# Designing a minibinder against ribosomal protein uS8

The target is uS8 from Candidatus Woykebacteria, an RNA-binding protein of the small ribosomal subunit. The binder is a helical miniprotein of 86 residues.

Target sequence: MISDPIADMLTTIKNGYMAKKEVVRVPSSEFKKKLLKKLVDLEYIKSVIVDDSGKKIDIELLYRNSSPGIVRVKRISKPSLRVYVSKKRLPKVSLLSTIILSTPAGLLTAFEARGKGVGGEVICEVW

Starting binder: GEAERHEMLQHVLVAIAHLLRELRAAKAEAAGLDEAGGVRLTPAEKDRAIKELLPKVNRRAPPGLELSEAFFRELFLGVYDEMISQ

Structure prediction before any mutation:
């Protein structure tokens, strides 16, 4: 079994929403901080606080009149099989979901990547 | 630029999807349903939602990138139509 800390984090967030939790906690990493910051900016989660030790991240979940900020997650590129796309092969943009890529310009949504004319590794899709 | 506009439109699309899920869930709950599947919004409900959300979106828009009601309405209804088609 190949470890996938990003998939683990996404699952923890989804399960936290399903259990109606206010906060979930995951082990910290620089990539997780960047991905979570993107999710805060897009208002899929409310806030992120790295604890004093730097080892854990507290993720405050976002609800709108009891409606969860995230209803579904999909891990796309995995350690067992990476998925990269060129700018010409960017995923079809959905109006209902957000696909996040890791690109030379940083973490971008597929819509943003199209606007910047870059491709990258397709990390996940969030609803 | 174009990149800035695409970034803003991404946030707008996410905001529309969130509001629509919230409204459909609330309507389903009021009708005693466990899930929002099949729940539809009336034209009046959609119009009210558009008029409530557009100013909030435009307050956060970069100068010169504010959306007209007509354009925003097209985005809103496009997201709605895709949502109910699933």
């Amino acid at each position: 079994m190949i470890s996938d800390p990003i998939a683990d984090m996404l699952t923890t967030i989804k399960n936290g929403y399903m259990a109606k939790k206010e906060v979930v906690r995951v082990p910290s990493s620089e990539f997780k901080k960047k991905l979570l910051k993107k999710l805060v900016d897009l208002e899929y989660i409310k806030s992120v606080i790295v604890d004093d030790s730097g080892k854990k991240i507290d993720i405050e979940l976002l609800y709108r009149n009891s409606s969860p900020g995230i209803v579904r997650v999909k891990r796309i590129s995995k350690p067992s099989l990476r998925v990269y796309v060129s700018k010409k092969r960017l995923p079809k943009v959905s109006l209902l979901s957000t696909i996040i890529l890791s690109t030379p310009a940083g973490l971008l949504t597929a819509f943003e990547a199209r606007g910047k004319g870059v491709g990258g590794e397709v990390i996940c899709e969030v609803w | 630029g174009e990149a800035e506009r695409h970034e803003m439109l991404q946030h707008v699309l996410v905001a529309i999807a969130h509001l629509l899920r919230e409204l459909r869930a609330a309507k389903a709950e009021a009708a005693g349903l466990d899930e929002a599947g099949g729940v539809r919004l009336t034209p009046a409900e959609k119009d009210r939602a558009i008029k409530e959300l557009l100013p909030k979106v435009n307050r956060r828009a970069p100068p010169g990138l504010e959306l007209s009601e007509a354009f925003f309405r097209e985005l809103f209804l496009g997201v709605y139509d895709e949502m109910i088609s699933q």

The site on the target includes a helical patch around F111, the strand residue T109, the region from D41 to Y44, and loops carrying R64, N65, L95 and L96. The binder lays helix 1 across this surface, while helix 2 reaches target E43 and helix 3 meets the two loop leucines.

All structures here are predictions, and every verdict on binding comes from scoring them, not from measurement. Each trial makes one or more substitutions in the reference, the best binder so far, and they are carried forward only if the variant ranks higher.

## Contacts spread across the three helices

Problem: What does R21->D do in binder helix 1?

Solution: The variant underperforms in silico. Binder R21 hydrogen-bonds to the backbone of target L96, whereas the aspartate variant cannot be placed with confidence. Aspartate is much shorter and cannot donate a hydrogen bond to a carbonyl, which may explain the drop.

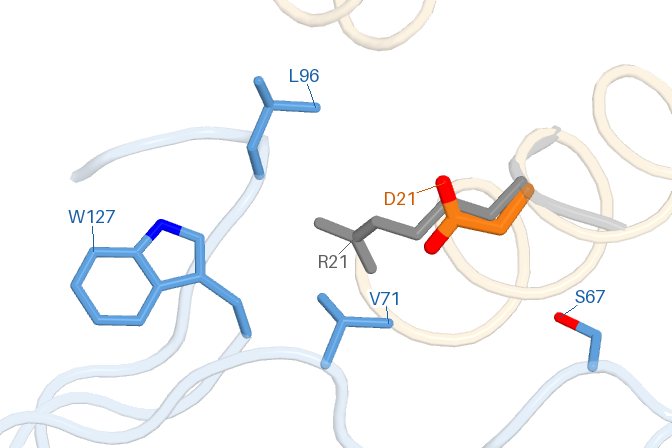
R21->D overlaid on the reference pose near target S67, V71, L96 and W127, with the old side chain gray, the new one orange and target residues blue. Throughout, dashed lines are the polar contacts of just the one model drawn; the text goes by what most predictions agree on, which may be fewer bonds.

Problem: How does R60->Y fare in helix 2?

Solution: It is disfavored by the calculation. In this reference, binder R60 forms a salt bridge with target E43, which neutral tyrosine cannot reproduce. That loss is a possible cause, though the variant's position on the target is too uncertain to tell.

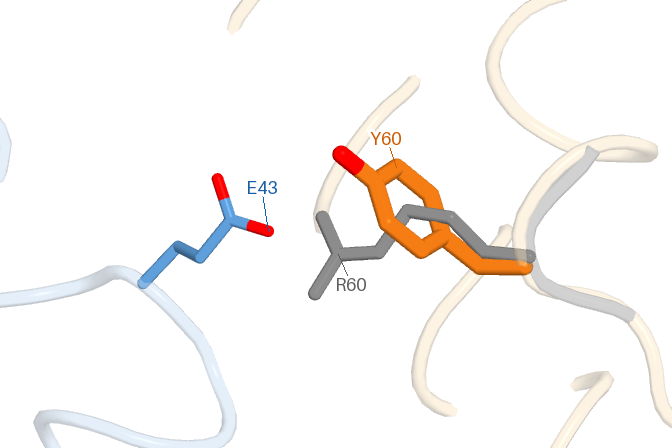
R60->Y overlaid on the reference pose beside target E43.

Problem: What follows from E22->Q in helix 1?

Solution: The substitution is predicted to be deleterious. Binder E22 lies against target R64 and N65 and hydrogen-bonds to N65; with glutamine, no reliable arrangement emerges. The two side chains have nearly the same shape, so the negative charge near R64 may be what counts.

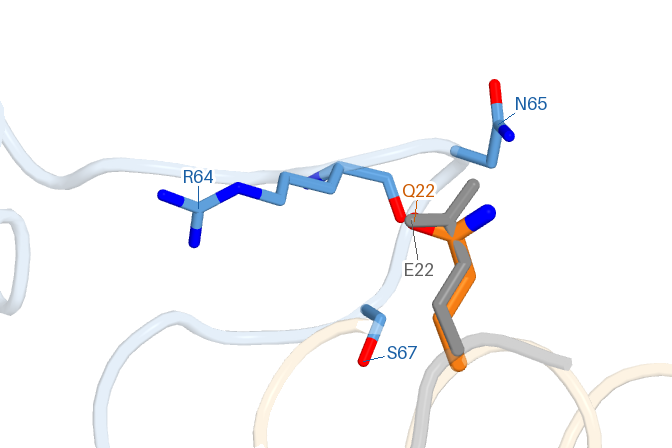
E22->Q with target R64, N65 and S67.

Problem: What is the effect of M83->V in helix 3?

Solution: The modelled interaction gets weaker. Binder M83 rests on target L96, but the valine variant has no dependable placement. Valine is shorter and less suited to helices, so it may fail to cover the leucine.

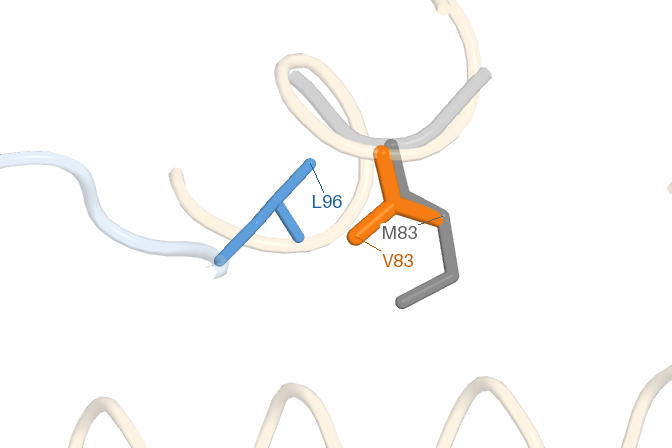
M83->V overlaid on the reference pose next to target L96.

Problem: How does Q10->Y compare with the reference?

Solution: It is inferior by the score. Binder Q10, in helix 1, hydrogen-bonds to target T109 and fits against both T109 and F111. The tyrosine variant docks only uncertainly; a rigid ring probably cannot put a polar group where the amide sits.

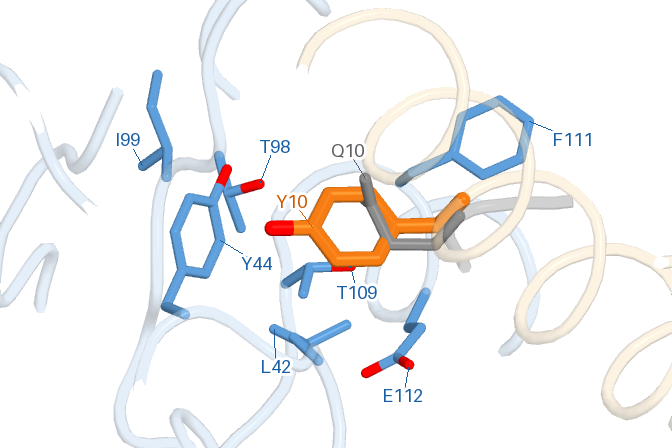
Q10->Y overlaid on the reference pose among target L42, Y44, T109 and F111.

Problem: What happens with V79->E in helix 3?

Solution: The calculation disfavors it. Binder V79 makes a hydrophobic contact with target L95, and the glutamate variant yields no trustworthy complex. A carboxylate pressed against leucine would give up water without gaining a polar partner, a likely penalty.

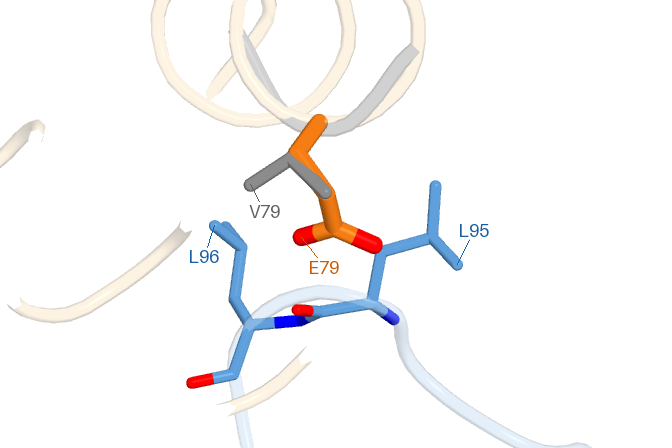
V79->E overlaid on the reference pose near target L95 and L96.

## The start of helix 1 and the F111 patch

Problem: What does H6->Y do near the binder's N-terminus?

Solution: It outperforms in silico, and Y6 enters the reference. Like histidine, the tyrosine lies on target F111 and G115. Its larger ring may cover this patch more fully, but with the partners unchanged, the contacts do not establish the reason.

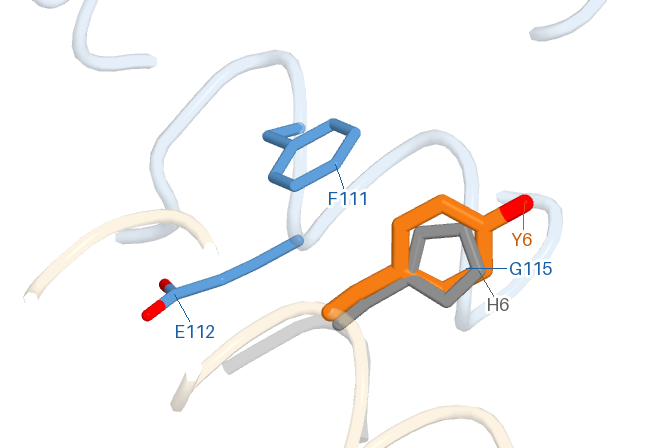
H6->Y with target F111, E112 and G115.

Problem: How does L9->V fare one helical turn along?

Solution: This variant is inferior by the score. Binder L9 leans on target F111, and with valine the docking becomes doubtful. Valine keeps the hydrophobic character but may lack the reach, or may destabilize the helix.

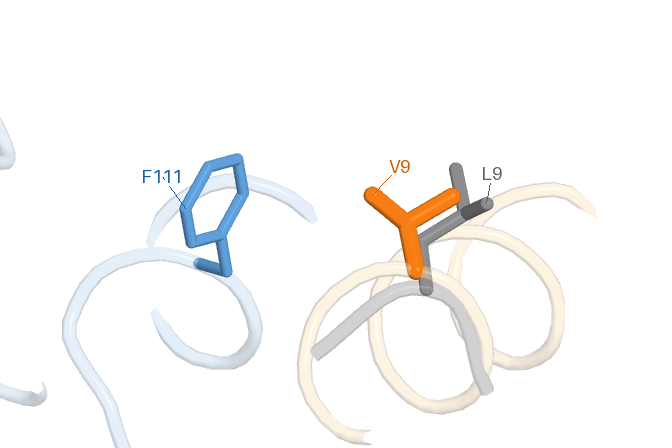
L9->V beside target F111.

Problem: What comes of Q10->L?

Solution: The modelled interaction gets much weaker. No convincing complex is predicted, and leucine cannot make the hydrogen bond from binder Q10 to target T109. Taken with the tyrosine trial, this suggests that the position needs a precisely placed polar group.

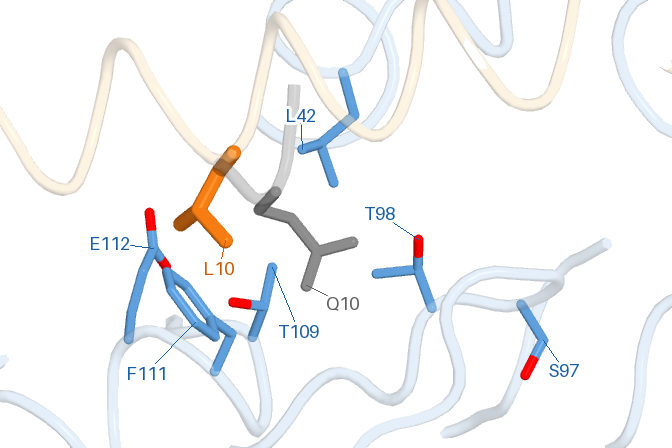
Q10->L with target L42, T98, T109 and F111.

Problem: What do Y6->K and G78->N do together?

Solution: The pair is predicted to be neutral, so the reference stays. Binder K6 keeps the contact with target F111 but not with G115. In helix 3, N78 only grazes target L95, as glycine does, and binder E82 loses its hydrogen bond to target S94. A ring at position 6 may be dispensable, although the two substitutions could be offsetting each other.

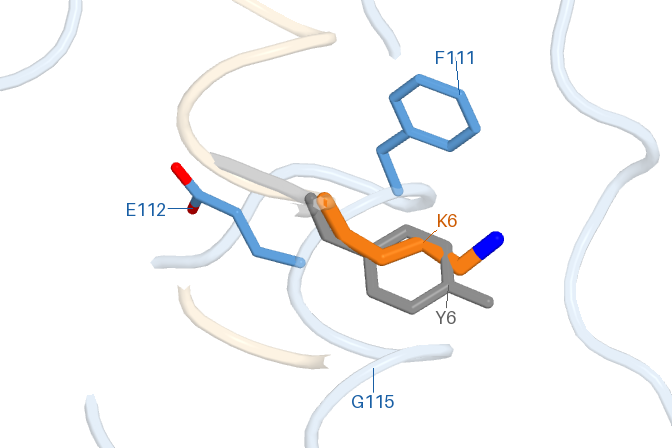
Y6->K with target F111, E112 and G115.

## The R64 loop, the L96 loop and their surroundings

Problem: What is the effect of A25->F, farther along helix 1?

Solution: It is strongly favored by the calculation, and F25 joins the reference. Alanine has no consistent target contact, while phenylalanine reaches target S66 and S67, plausibly extending the buried surface onto this loop.

Other contacts shift too. Binder V14 and H18 engage target L42, by packing and a backbone hydrogen bond respectively, and H18 settles against E43. Binder H11 loses its bond to the target D41 backbone, and binder R21 leaves target V71. Some of the gain may come from this reseating.

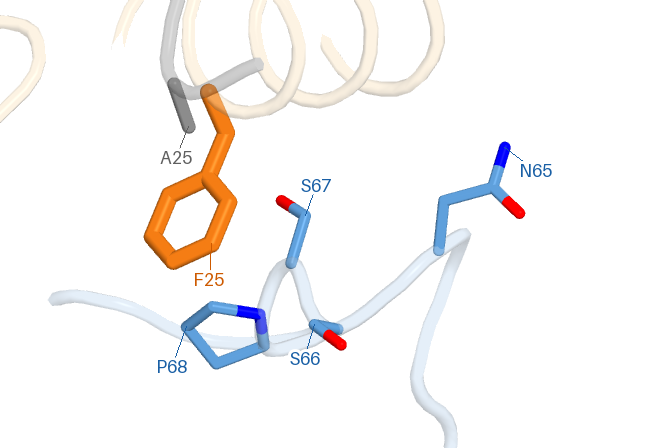
A25->F with target N65, S66, S67 and P68.

Problem: How do E22->M and V79->F perform as a pair?

Solution: They underperform badly in silico. The model cannot settle on a placement. Methionine lacks the charge of binder E22 and its hydrogen bond to target N65, while phenylalanine may be too bulky where binder V79 meets target L95. Either substitution, or both, could be responsible.

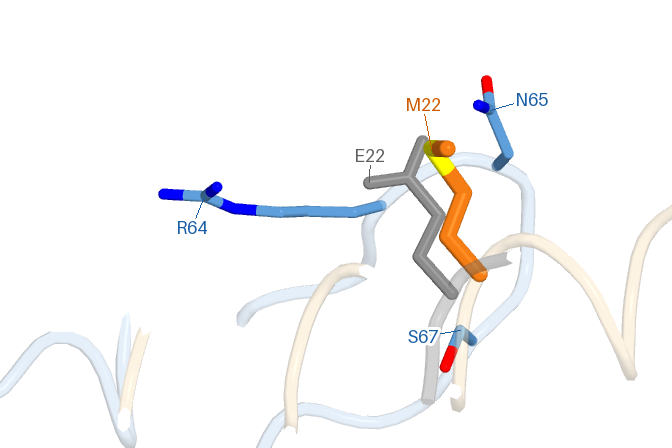
E22->M with target R64, N65 and S67.

Problem: What does R21->W do?

Solution: It is predicted to be highly deleterious. The hydrogen bond from binder R21 to the target L96 backbone gives way to an unresolved binding mode. Tryptophan has a donor, but its rigid ring probably cannot follow arginine's path.

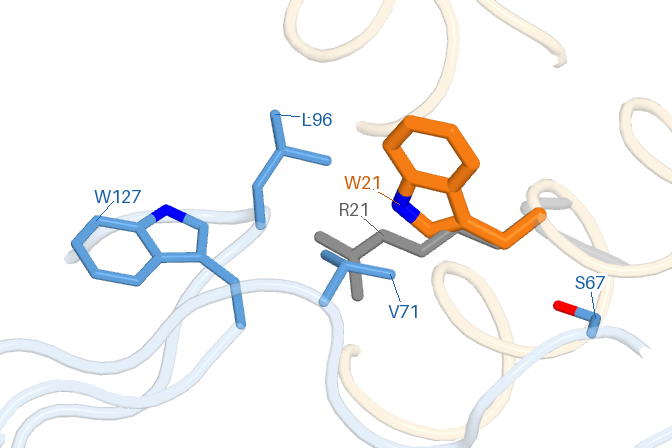
R21->W overlaid on the reference pose near target S67, V71, L96 and W127.

Problem: How does R60->Y fare in the reference that carries Y6 and F25?

Solution: The score is about level, and R60 is retained. Neither arginine nor tyrosine holds a lasting target contact here. The salt bridge to target E43 is already absent, which may be why a substitution that lowers the starting design's rank costs little in this one.

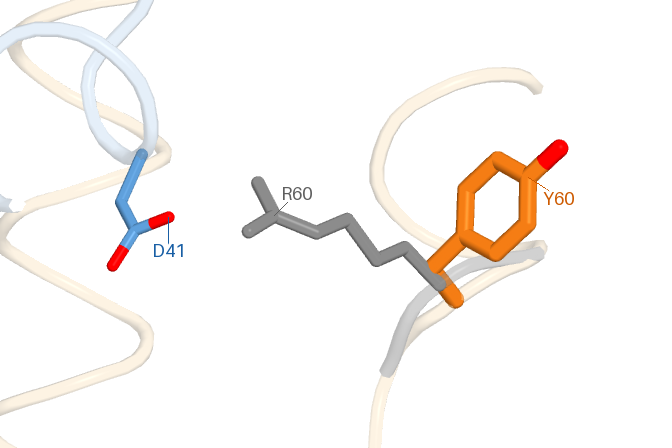
R60->Y near target D41.

Problem: What follows from H18->W in the middle of helix 1?

Solution: The variant is far inferior by the score. Binder H18 hydrogen-bonds to the backbones of target L42 and E43 and nestles against E43, Y44 and R64. Tryptophan keeps the E43 bond and the R64 contact, but otherwise turns to target L62, Y63, P68 and G69.

Binder Q10 gains a bond to target T98, and binder L13 meets target F111. However, binder V14 loses target L42, R21 its bond to target L96, and F25 its contact with target S67. The larger ring seems to push the helix out of its seat.

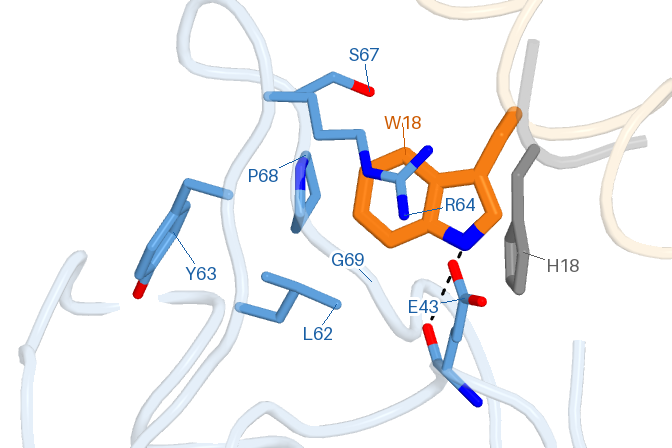
H18->W with target E43, L62, Y63, R64, P68 and G69.

Problem: What happens with R21->V?

Solution: The calculation strongly disfavors it. The predicted complex is unreliable, and valine has no side-chain donor for the target L96 backbone. Acidic, aromatic and small hydrophobic replacements all rank lower, which points to arginine's combination of length, flexibility and donor groups.

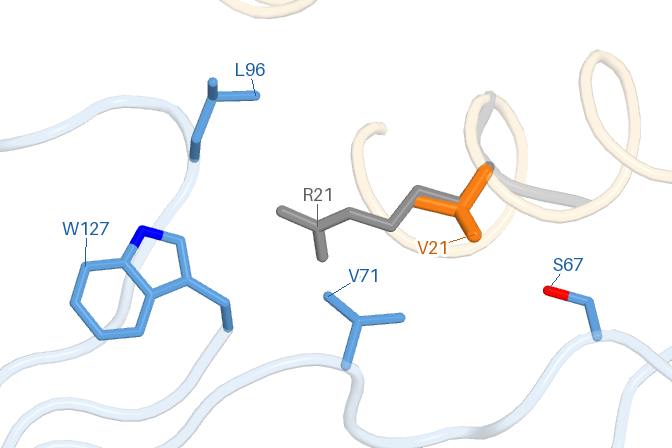
R21->V overlaid on the reference pose near target S67, V71, L96 and W127.

Problem: How does E29->R fare toward the end of helix 1?

Solution: It is predicted to be beneficial, and R29 is carried forward. Glutamate only brushes target N65 and arginine only brushes S66, so direct contact does not explain the gain. Elsewhere, binder H11 bonds to target D41, binder L13 meets target F111 as L9 leaves it, and binder R21 regains target V71. The effect may be indirect.

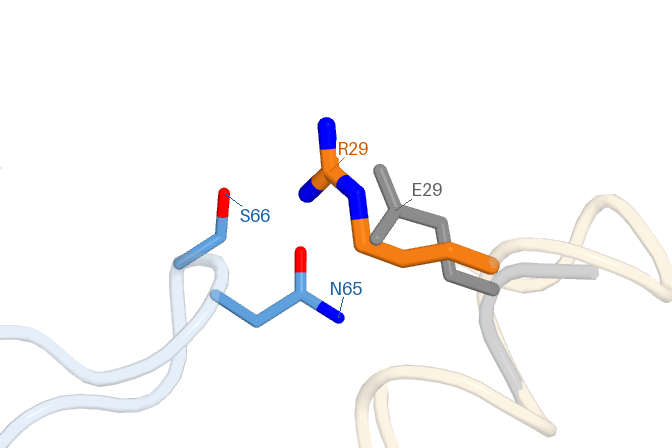
E29->R with target N65 and S66.

Problem: What do R21->W and E82->D do in combination?

Solution: The modelled interaction becomes far weaker. In the reference, binder R21 lies on target V71 and W127. Binder E82, in helix 3, hydrogen-bonds to target S94 and the L95 backbone and touches L95 and L96. The variant has no credible docking. R21->W is already strongly disfavored alone, so little can be concluded about the shorter acid.

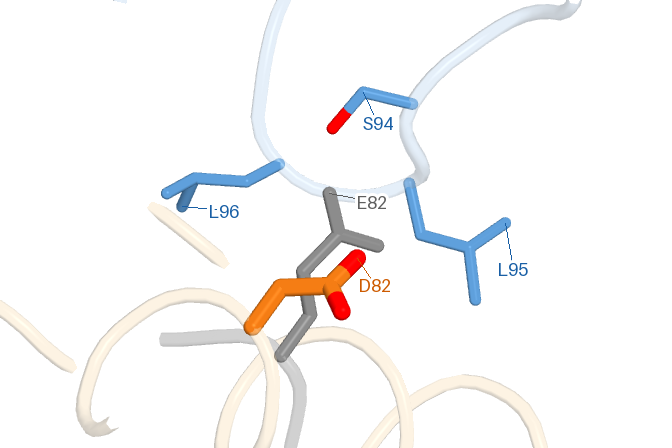
E82->D with target S94, L95 and L96.

## The rim near E112 and L95

Problem: What comes of combining E7->K with G78->A?

Solution: The pair is superior by the score and becomes the reference. Binder E7 puts a negative charge close to target E112; lysine keeps the contact without that repulsion. Alanine, like glycine, only skims target L95, but may steady helix 3. Binder L9 returns to target F111, while binder E82 loses its bonds to target S94 and L95. Both substitutions are chemically plausible contributors, and neither is tested alone.

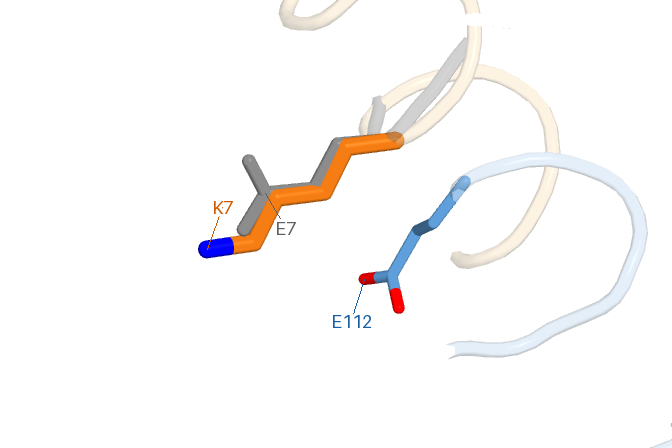
E7->K beside target E112.

## What the target asks of a binder

The best design carries H6->Y, E7->K, A25->F, E29->R and G78->A. It far outperforms the starting binder in silico, and its interface is predicted with confidence.

Final binder: GEAERYKMLQHVLVAIAHLLRELRFAKARAAGLDEAGGVRLTPAEKDRAIKELLPKVNRRAPPGLELSEAFFRELFLAVYDEMISQ

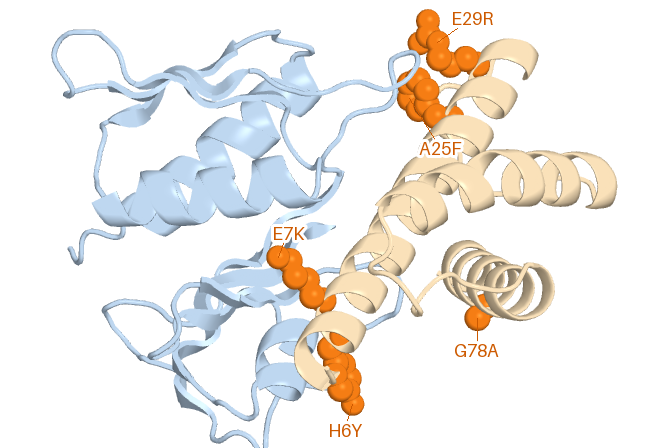
The final complex, with the target pale blue, the binder pale orange and side chains that differ from the start as orange spheres.

The predictions favor a long helix with hydrophobic contacts at both ends and well-fitted polar groups between them. At one end, binder Y6, L9 and L13 gather on target F111. At the other, F25 covers target S66 and S67, and supplies the largest single-step predicted gain.

In between, the calculations favor keeping binder Q10 for target T109, a compact H18 for the backbone of target L42 and E43, a long R21 for the target L96 backbone, and an acidic E22 beside target R64 and N65. Binder V14 adds nonpolar contact with target L42 and Y44, though it is untested. In helix 3, V79 and M83 provide hydrophobic cover for target L95 and L96.

At the edges, the predictions prefer arginine at binder position 29 and, as a pair, lysine at 7 with alanine at 78. Position 60 appears tolerant once its salt bridge is gone. They disfavor shortening L9 or M83 to valine, putting an acid at 79, neutralizing E22, and trading Q10, H18 or R21 for bulky or nonpolar side chains.